Q: The target is a thioredoxin-dependent peroxiredoxin from Chloroflexota, with this sequence: MTTHPLHPNHAIALPVPTAVPPFTLHDTDGRPYSPTQLPADKPLILVFYRGDWCPYCQLQMHQLSQVYEQIVARGADIWAISPQTQAENQAFRAKRNIPFPILGDETLTVIREWGLEDELDPDDEHIPYPTTYIVLNGQTIWRKLGRRKDDRPTPGEIMAALP

The starting design is an 87-residue minibinder: SRREALERIYRGSDAEFFLSLSDEDKKFFYAAILDDVKYPISPEAFEGMSSEQKLDILEDALKQIDSSSPRYRAYKELVDGVVAAMQ

Structure prediction before any mutation:
């Protein structure tokens, strides 16, 4: 029997279940977002991605955009979190017609606090591992830590994990 | 079996990832690369090409990206994976 190695950040990445550390990040229009502003019974999908230059990130955002109405119909919200600038996020969102907010974490404050920074990145781009969380009632309830650029949950896997 | 051995070799590779995609998602990858470099071909013309012609165009499009950029490195890895998936 072959076991998969643990994710490099397994021990430091924000665990499940745990209380979500408070944060406020801003979308491409400068509008503030904080998970504490959502109703307790409303699930929130948080998608940390590497950058618009990454075709795997482009595909992931495209796939999630295609199921956005289904996510909303399930009573959930979805926010993407990007280490890029507000201008880069705005251009990416417009180019790919992404219907949900992209929040900027340019200083990597949330990414580092949640233990998601890819310190092994050979290009030293200061980016997160691709990571998805589901949050409900201020608690993480599900996560997928991506080990590689292509290691992402499918929309179906995310939808199946919603309460 | 030989199929099982090949799948183990490709597990976690760009080729395995590409092979797992729906036809629609594969079309998205093609379109994204061509759009990013503003490659002068219509989506209809590209869609009608053979797999070999599509690969030639993708490799040509890659040459138009700054080879020192993270975008080039990411797209080169993807294109190499697509080529491997077609083998």
């Amino acid at each position: 029997m072959t076991t998969h190695p643990l994710h490099p950040n397994h021990a430091i990445a924000l665990p499940v279940p745990t209380a979500v550390p408070p944060f406020t990040l801003h979308d491409t229009d400068g509008r503030p977002y904080s998970p504490t502003q959502l109703p307790a019974d409303k699930p929130l999908i948080l998608v940390f991605y590497r950058g618009d230059w990454c075709p795997y990130c482009q595909l992931q955002m495209h796939q999630l955009s295609q199921v956005y109405e289904q996510i909303v119909a399930r009573g959930a919200d979805i926010w993407a979190i990007s280490p890029q600038t507000q201008a880069e996020n705005q251009a990416f969102r417009a180019k790919r017609n992404i219907p949900f907010p992209i929040l900027g974490d340019e200083t990597l404050t949330v990414i580092r606090e949640w233990g998601l920074e890819d310190e092994l990145d050979p290009d030293d781009e200061h980016i997160p591992y691709p990571t998805t969380y589901i949050v409900l009632n201020g608690q993480t309830i599900w996560r997928k830590l991506g080990r590689r650029k292509d290691d992402r949950p499918t929309p179906g896997e995310i939808m199946a994990a919603l309460p | 079996s030989r199929r099982e051995a090949l799948e183990r070799i490709y597990r976690g590779s760009d080729a395995e990832f590409f092979l797992s995609l729906s036809d629609e998602d594969k079309k998205f990858f093609y379109a994204a690369i061509l759009d990013d470099v503003k490659y002068p071909i219509s989506p209809e013309a590209f869609e009608g090409m053979s797999s070999e012609q599509k690969l030639d165009i993708l490799e040509d499009a890659l040459k138009q990206i700054d080879s020192s950029s993270p975008r080039y490195r990411a797209y080169k890895e993807l294109v190499d994976g697509v080529v491997a998936a077609m083998q």

How does it sit?

A: The structures are models, and each mutation's effect on binding is computed rather than measured. Binder helices 1, 2 and 5 surround the target's Trp53, Pro55, Tyr56 and Leu59. Binder Phe17, Phe28, Phe29 and Leu78 supply hydrophobic contacts, while salt bridges reach target Asp52, Lys95, Asp123 and Lys149. Each trial mutates the binder and is compared with the running best.

Q: Trial 1 puts methionine in place of Phe29 in helix 2 and phenylalanine in place of Leu78 in helix 5. What happens?

A: The pair is expected to enhance affinity greatly and becomes the running best. The pose shifts. Met29 keeps the contacts with target Pro55 and Leu59 and adds Tyr56. Phe78 leaves Pro55 for Tyr56, adding a backbone hydrogen bond. A flexible chain and an aromatic ring may fit this patch better together.

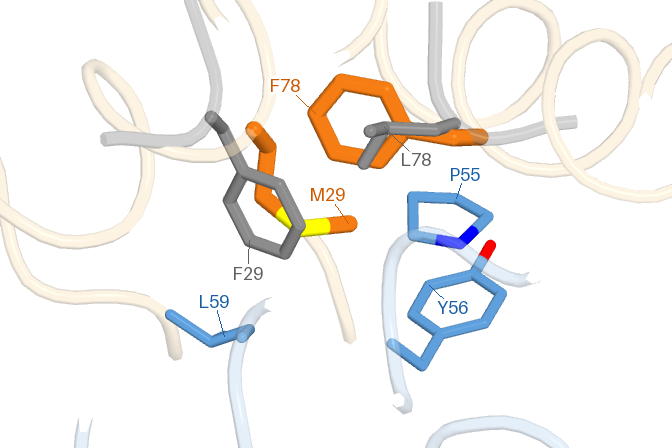
Methionine in place of Phe29 and phenylalanine in place of Leu78 near target Pro55, Tyr56 and Leu59, with old side chains gray, new ones orange and target residues blue. Throughout, dashed lines are the polar contacts of just the one model drawn; the text counts only contacts that most of the models share.

Q: What about lysine in place of Ala32 in helix 2 and serine in place of Ala74 in helix 5?

A: A large reduction in affinity is expected, and no reliable pose emerges. Ala32 grazes target Gln58 and Arg96, while Ala74 rests against target Trp53. Charge repulsion at Arg96 or a hydroxyl in a nonpolar spot could be responsible.

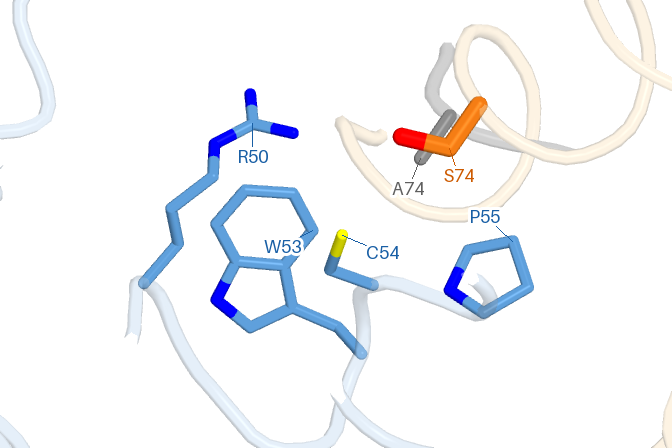
Serine in place of Ala74, near target Trp53 and Pro55.

Q: And tryptophan in place of both Tyr10 in helix 1 and Asp35 in helix 2?

A: This is expected to reduce affinity. Tyr10 touches target Arg147, and Trp10 adds a hydrogen bond to its backbone and contact with Arg148. Trp35, however, gives up the salt bridge to target Lys95, a loss that may outweigh those gains.

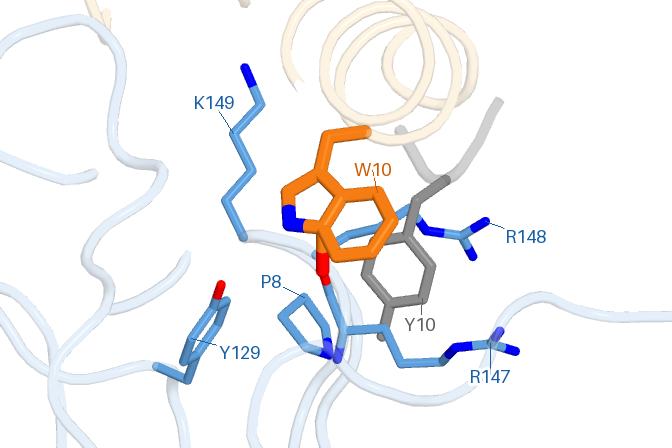
Tryptophan in place of Tyr10, near target Arg147 and Arg148.

Q: Trial 4 tries asparagine in place of Arg3 and aspartate in place of Tyr10, both in helix 1. How does it fare?

A: Predicted affinity is about unchanged, so neither is kept. Position 3 loses contact with target Leu120, while position 10 trades target Arg147 for a salt bridge to Arg148 and contact with Lys149. These changes may cancel, or simply matter little.

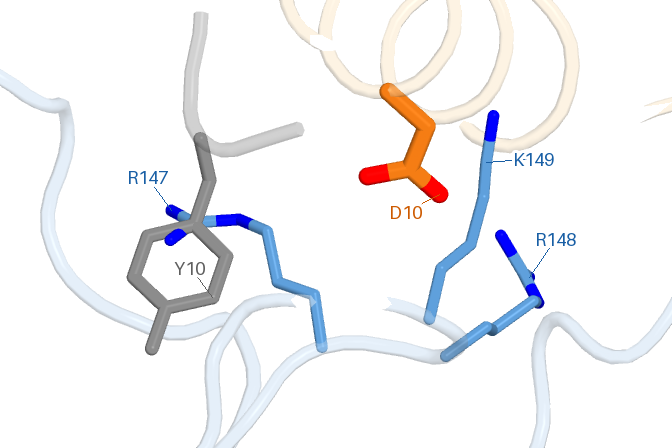
Aspartate in place of Tyr10, near target Arg147, Arg148 and Lys149.

Q: What follows from asparagine in place of Gly12 in helix 1 and aspartate in place of Arg71 in helix 5?

A: They are expected to reduce affinity sharply, leaving no dependable pose. Gly12 has no lasting target contact, but Arg71 pairs with target Asp52 and lies against Trp53. Setting two acids together is the likelier culprit.

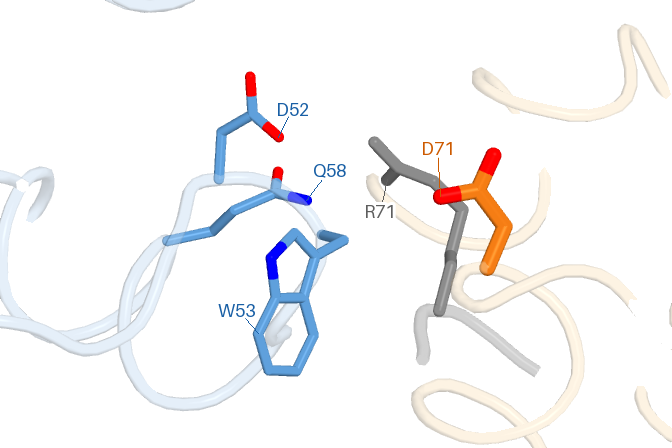
Aspartate in place of Arg71, near target Asp52 and Trp53.

Q: How about lysine in place of Arg73 and glutamine in place of Glu77, both in helix 5?

A: Affinity is expected to hold steady, and the running best stays. Lys73 retains the salt bridge to target Asp123 but loses the one to Glu125. Gln77 touches target Lys149 without the former charge pairing. The lost bridges therefore seem dispensable.

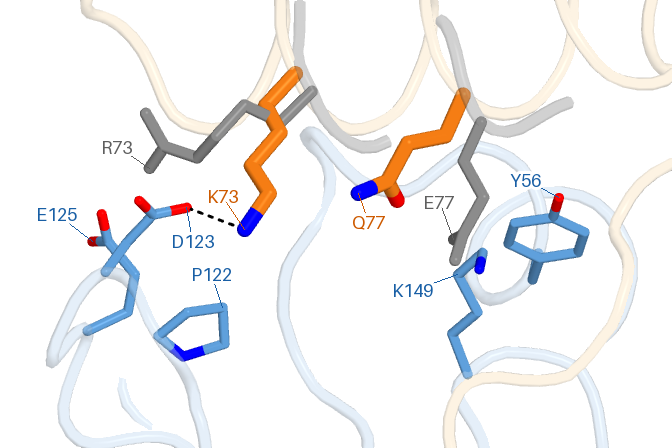
Lysine in place of Arg73 and glutamine in place of Glu77, near target Asp123, Glu125 and Lys149.

Q: Trial 7 has glycine in place of Ser13 and lysine in place of Glu16, in helix 1. What is the result?

A: Lower affinity is expected. Neither position holds a steady target contact before or after, so their contacts offer no explanation. Glycine may loosen the helix, and binder Phe78 does lose its backbone hydrogen bond.

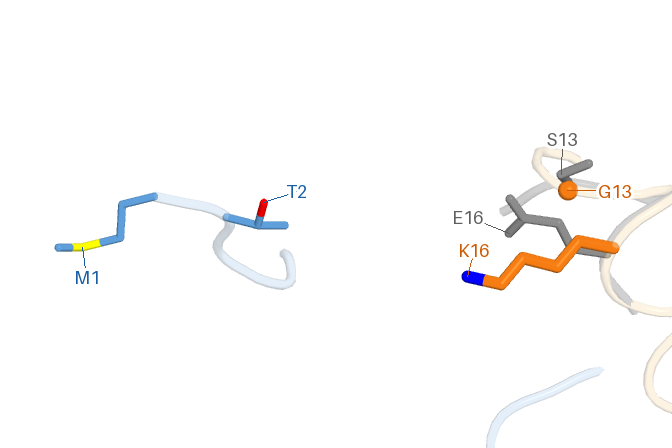
Glycine in place of Ser13 and lysine in place of Glu16, with target Met1 and Thr2.

Q: And leucine in place of Phe28 in helix 2, with lysine in place of Tyr75 in helix 5?

A: Together they are expected to reduce affinity greatly. Phe28 spans target Gln58, Leu59, His62 and Arg96, whereas leucine reaches only His62. Tyr75 covers target Pro55 and hydrogen-bonds to Gln58, whereas lysine merely brushes Trp53. The pose shifts, plausibly because the rings were supporting it.

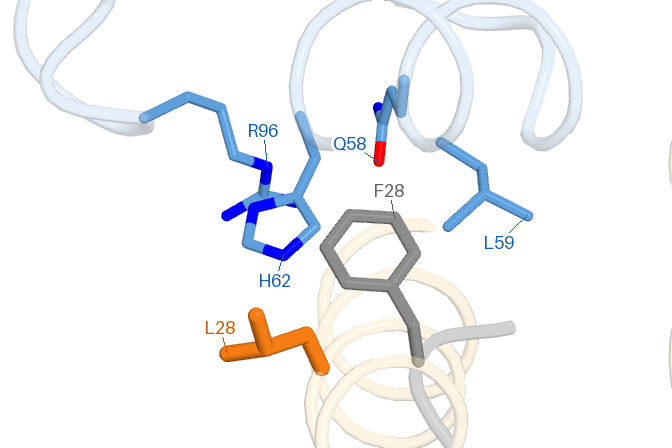
Leucine in place of Phe28, near target Gln58, Leu59, His62 and Arg96.

Q: What does lysine in place of Pro70, in helix 5, do alone?

A: It is expected to enhance affinity and joins the running best. Lysine preserves proline's contacts with target Trp53 and Glu125 and adds a salt bridge to Glu125, so its positive charge seems to suit this acidic edge. Binder Asp35 and Asp36 also gain bridges to target Arg96.

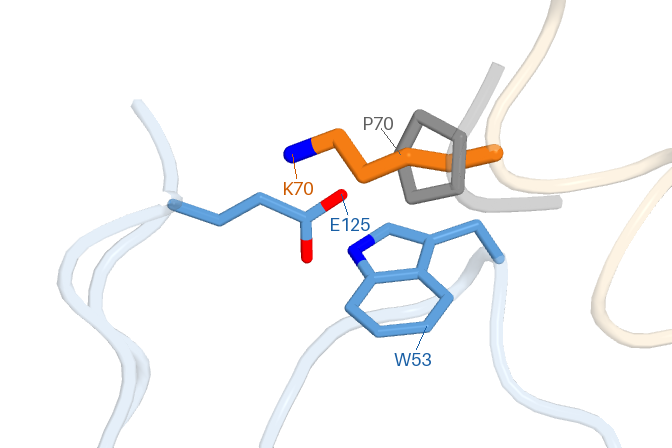
Lysine in place of Pro70, near target Trp53 and Glu125.

Q: Trial 10 uses glutamate in place of Asp14 in helix 1 and valine in place of Ile57 in helix 4. Any effect?

A: Predicted affinity stays about level, and neither is retained. Glu14 reproduces aspartate's hydrogen bond to target Tyr56 and salt bridge to Lys149. Position 57 makes no steady target contact with either side chain.

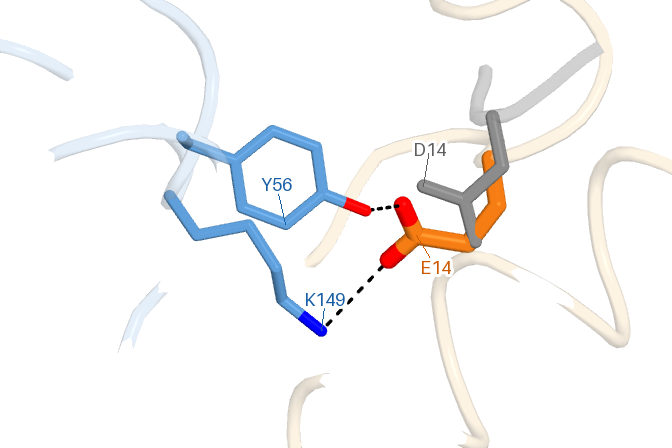
Glutamate in place of Asp14, near target Tyr56 and Lys149.

Q: What about isoleucine in place of Arg2 in helix 1, plus isoleucine in place of Arg71 and leucine in place of Ala74 in helix 5?

A: A steep reduction in affinity is expected. Position 2 loses its contacts with target Glu119 and Leu120. Ile71 still meets target Trp53 but cannot bond to Asp52. Leu74 adds target Pro55, yet binder Tyr75 loses its hydrogen bond to Gln58. Lost polar bonds or crowding could explain the drop.

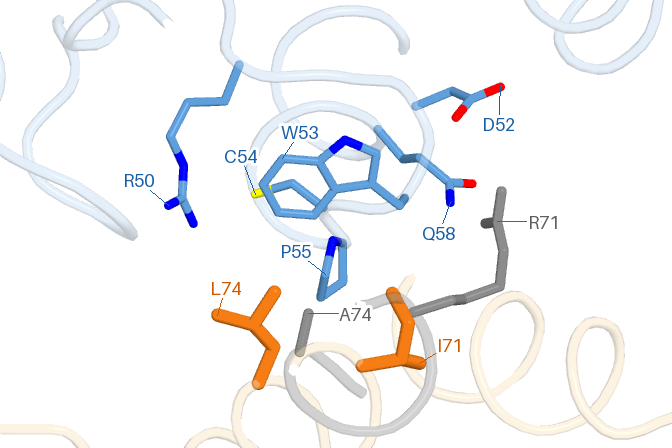
Leucine in place of Ala74 and isoleucine in place of Arg71, near target Asp52, Trp53 and Pro55.

Q: Trial 12 restores phenylalanine in place of Met29 and puts serine in place of Ala32, in helix 2. How does that go?

A: It is expected to reduce affinity. Both residues at position 29 touch target Pro55 and Leu59, and Ser32 gains a hydrogen bond to target Arg96, so these contacts don't explain it. Methionine may simply fit better, consistent with trial 1, though neither trial isolates it.

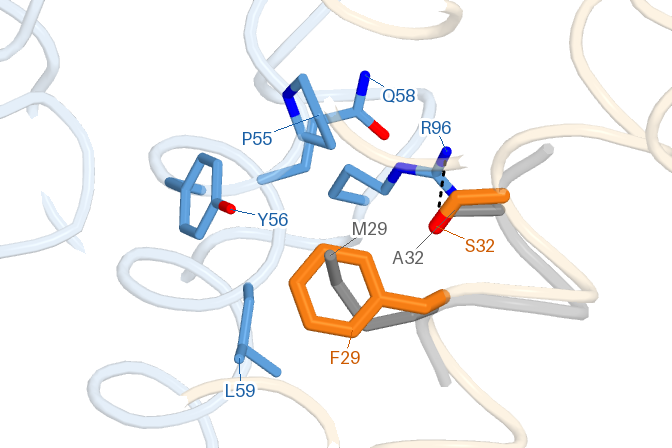
Phenylalanine in place of Met29 and serine in place of Ala32, near target Pro55, Leu59 and Arg96.

Q: And aspartate in place of Ser13 in helix 1, with isoleucine in place of Arg71 and tryptophan in place of Ala74 in helix 5?

A: Affinity is expected to fall a long way. Asp13 sits near the like-charged target Asp150, and Ile71 again forfeits the bonds to Asp52. Trp74 extends beyond target Trp53 to Arg50, Pro55, Tyr56 and Arg148, but broader contact does not rescue the combination.

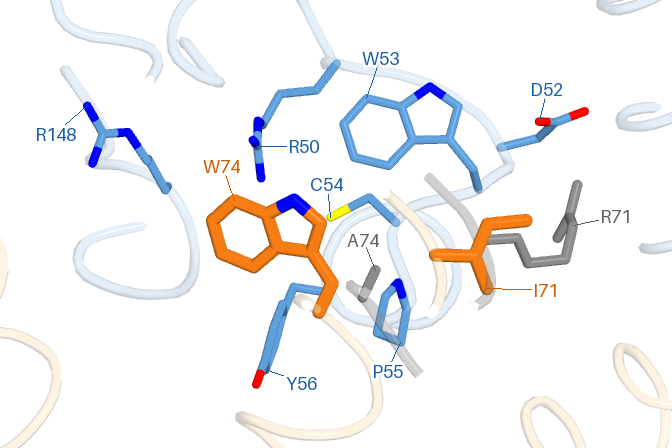
Tryptophan in place of Ala74 and isoleucine in place of Arg71, near target Asp52, Trp53, Pro55 and Tyr56.

Q: What comes of asparagine in place of Arg3 and valine in place of Leu6, in helix 1?

A: Little change in affinity is expected, and the running best stands. Asn3 drops the contact with target Pro122 and the salt bridge to Asp123, while the shorter Val6 hardly reaches target Leu120. This end of the helix appears to contribute little.

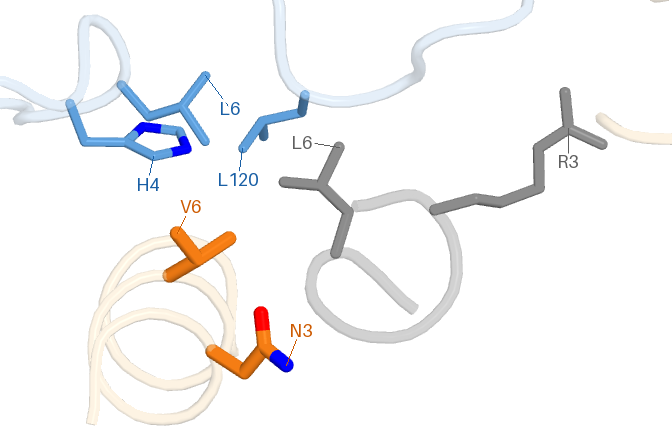
Asparagine in place of Arg3 and valine in place of Leu6, near target His4 and Leu120.

Q: Trial 15 has glutamine in place of Tyr10 and tyrosine in place of Ser13, in helix 1. What happens?

A: The pair is expected to enhance affinity and is carried forward. Gln10 gives up target Arg148 and only skims Lys149, while Tyr13 lies against Arg148, which serine scarcely reached. The ring may be better placed one turn along the helix.

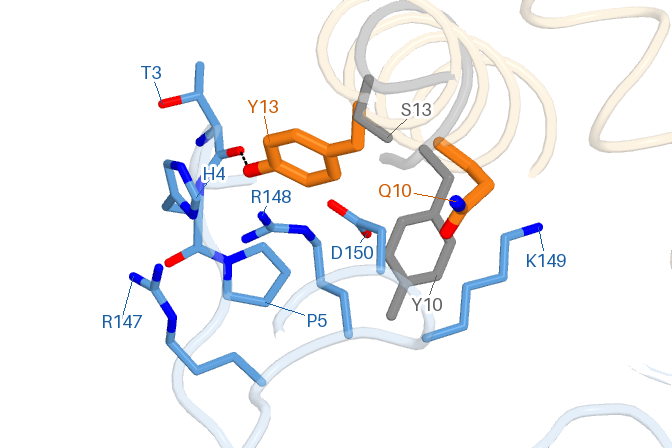
Glutamine in place of Tyr10 and tyrosine in place of Ser13, near target Arg148 and Lys149.

Q: What about isoleucine in place of Asp14 in helix 1, with alanine in place of Glu24 and methionine in place of Ile33 in helix 2?

A: Enhanced affinity is expected, making this the running best. Ile14 exchanges polar bonds with target Tyr56 and Lys149 for close packing against Tyr56 and Asp150. Removing an acid near Asp150 may help, which fits glutamate's lack of benefit. Positions 24 and 33 have no steady target contacts either way, though indirect effects are possible.

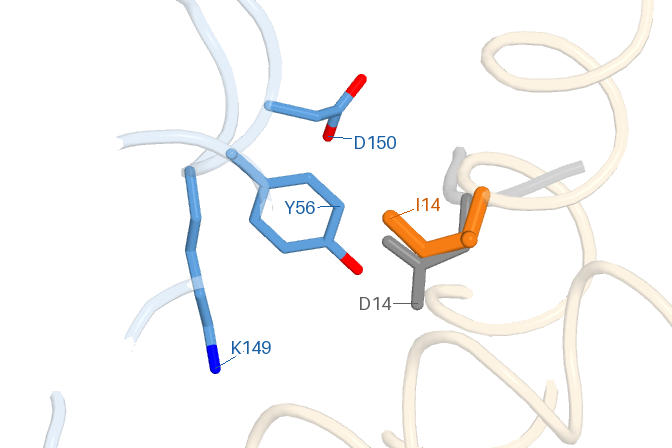
Isoleucine in place of Asp14, near target Tyr56, Lys149 and Asp150.

Q: Which design is best overall?

A: The one combining trials 1, 9, 15 and 16. Its interface is modelled with confidence, and its predicted affinity is far above the start's. Its sequence is: SRREALERIQRGYIAEFFLSLSDADKKFMYAAMLDDVKYPISPEAFEGMSSEQKLDILEDALKQIDSSSKRYRAYKEFVDGVVAAMQ

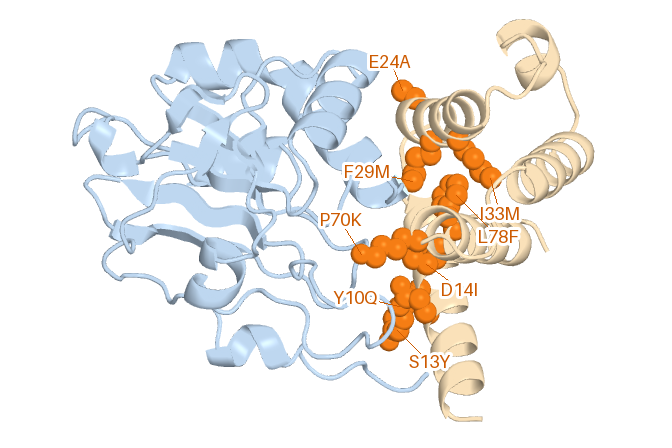
The final complex, with the target pale blue, the binder pale orange and side chains that differ from the start as orange spheres.

Q: What does this target want from a binder?

A: The predictions favor hydrophobic cover over target Pro55, Tyr56 and Leu59, supplied by binder Ile14, Phe17, Phe28, Met29, Tyr75 and Phe78. Around it, they favor binder Lys70 and Arg71 by the target's Trp53 and neighboring acids, binder Asp35 and Asp36 facing target Lys95 and Arg96, and binder Tyr13 against target Arg148.

They disfavor combinations that replace Arg71, strip the rings from positions 28 and 75, or alter the small alanines at 32 and 74. Only Lys70 is tested alone, so the other preferences are inferred from groups of mutations.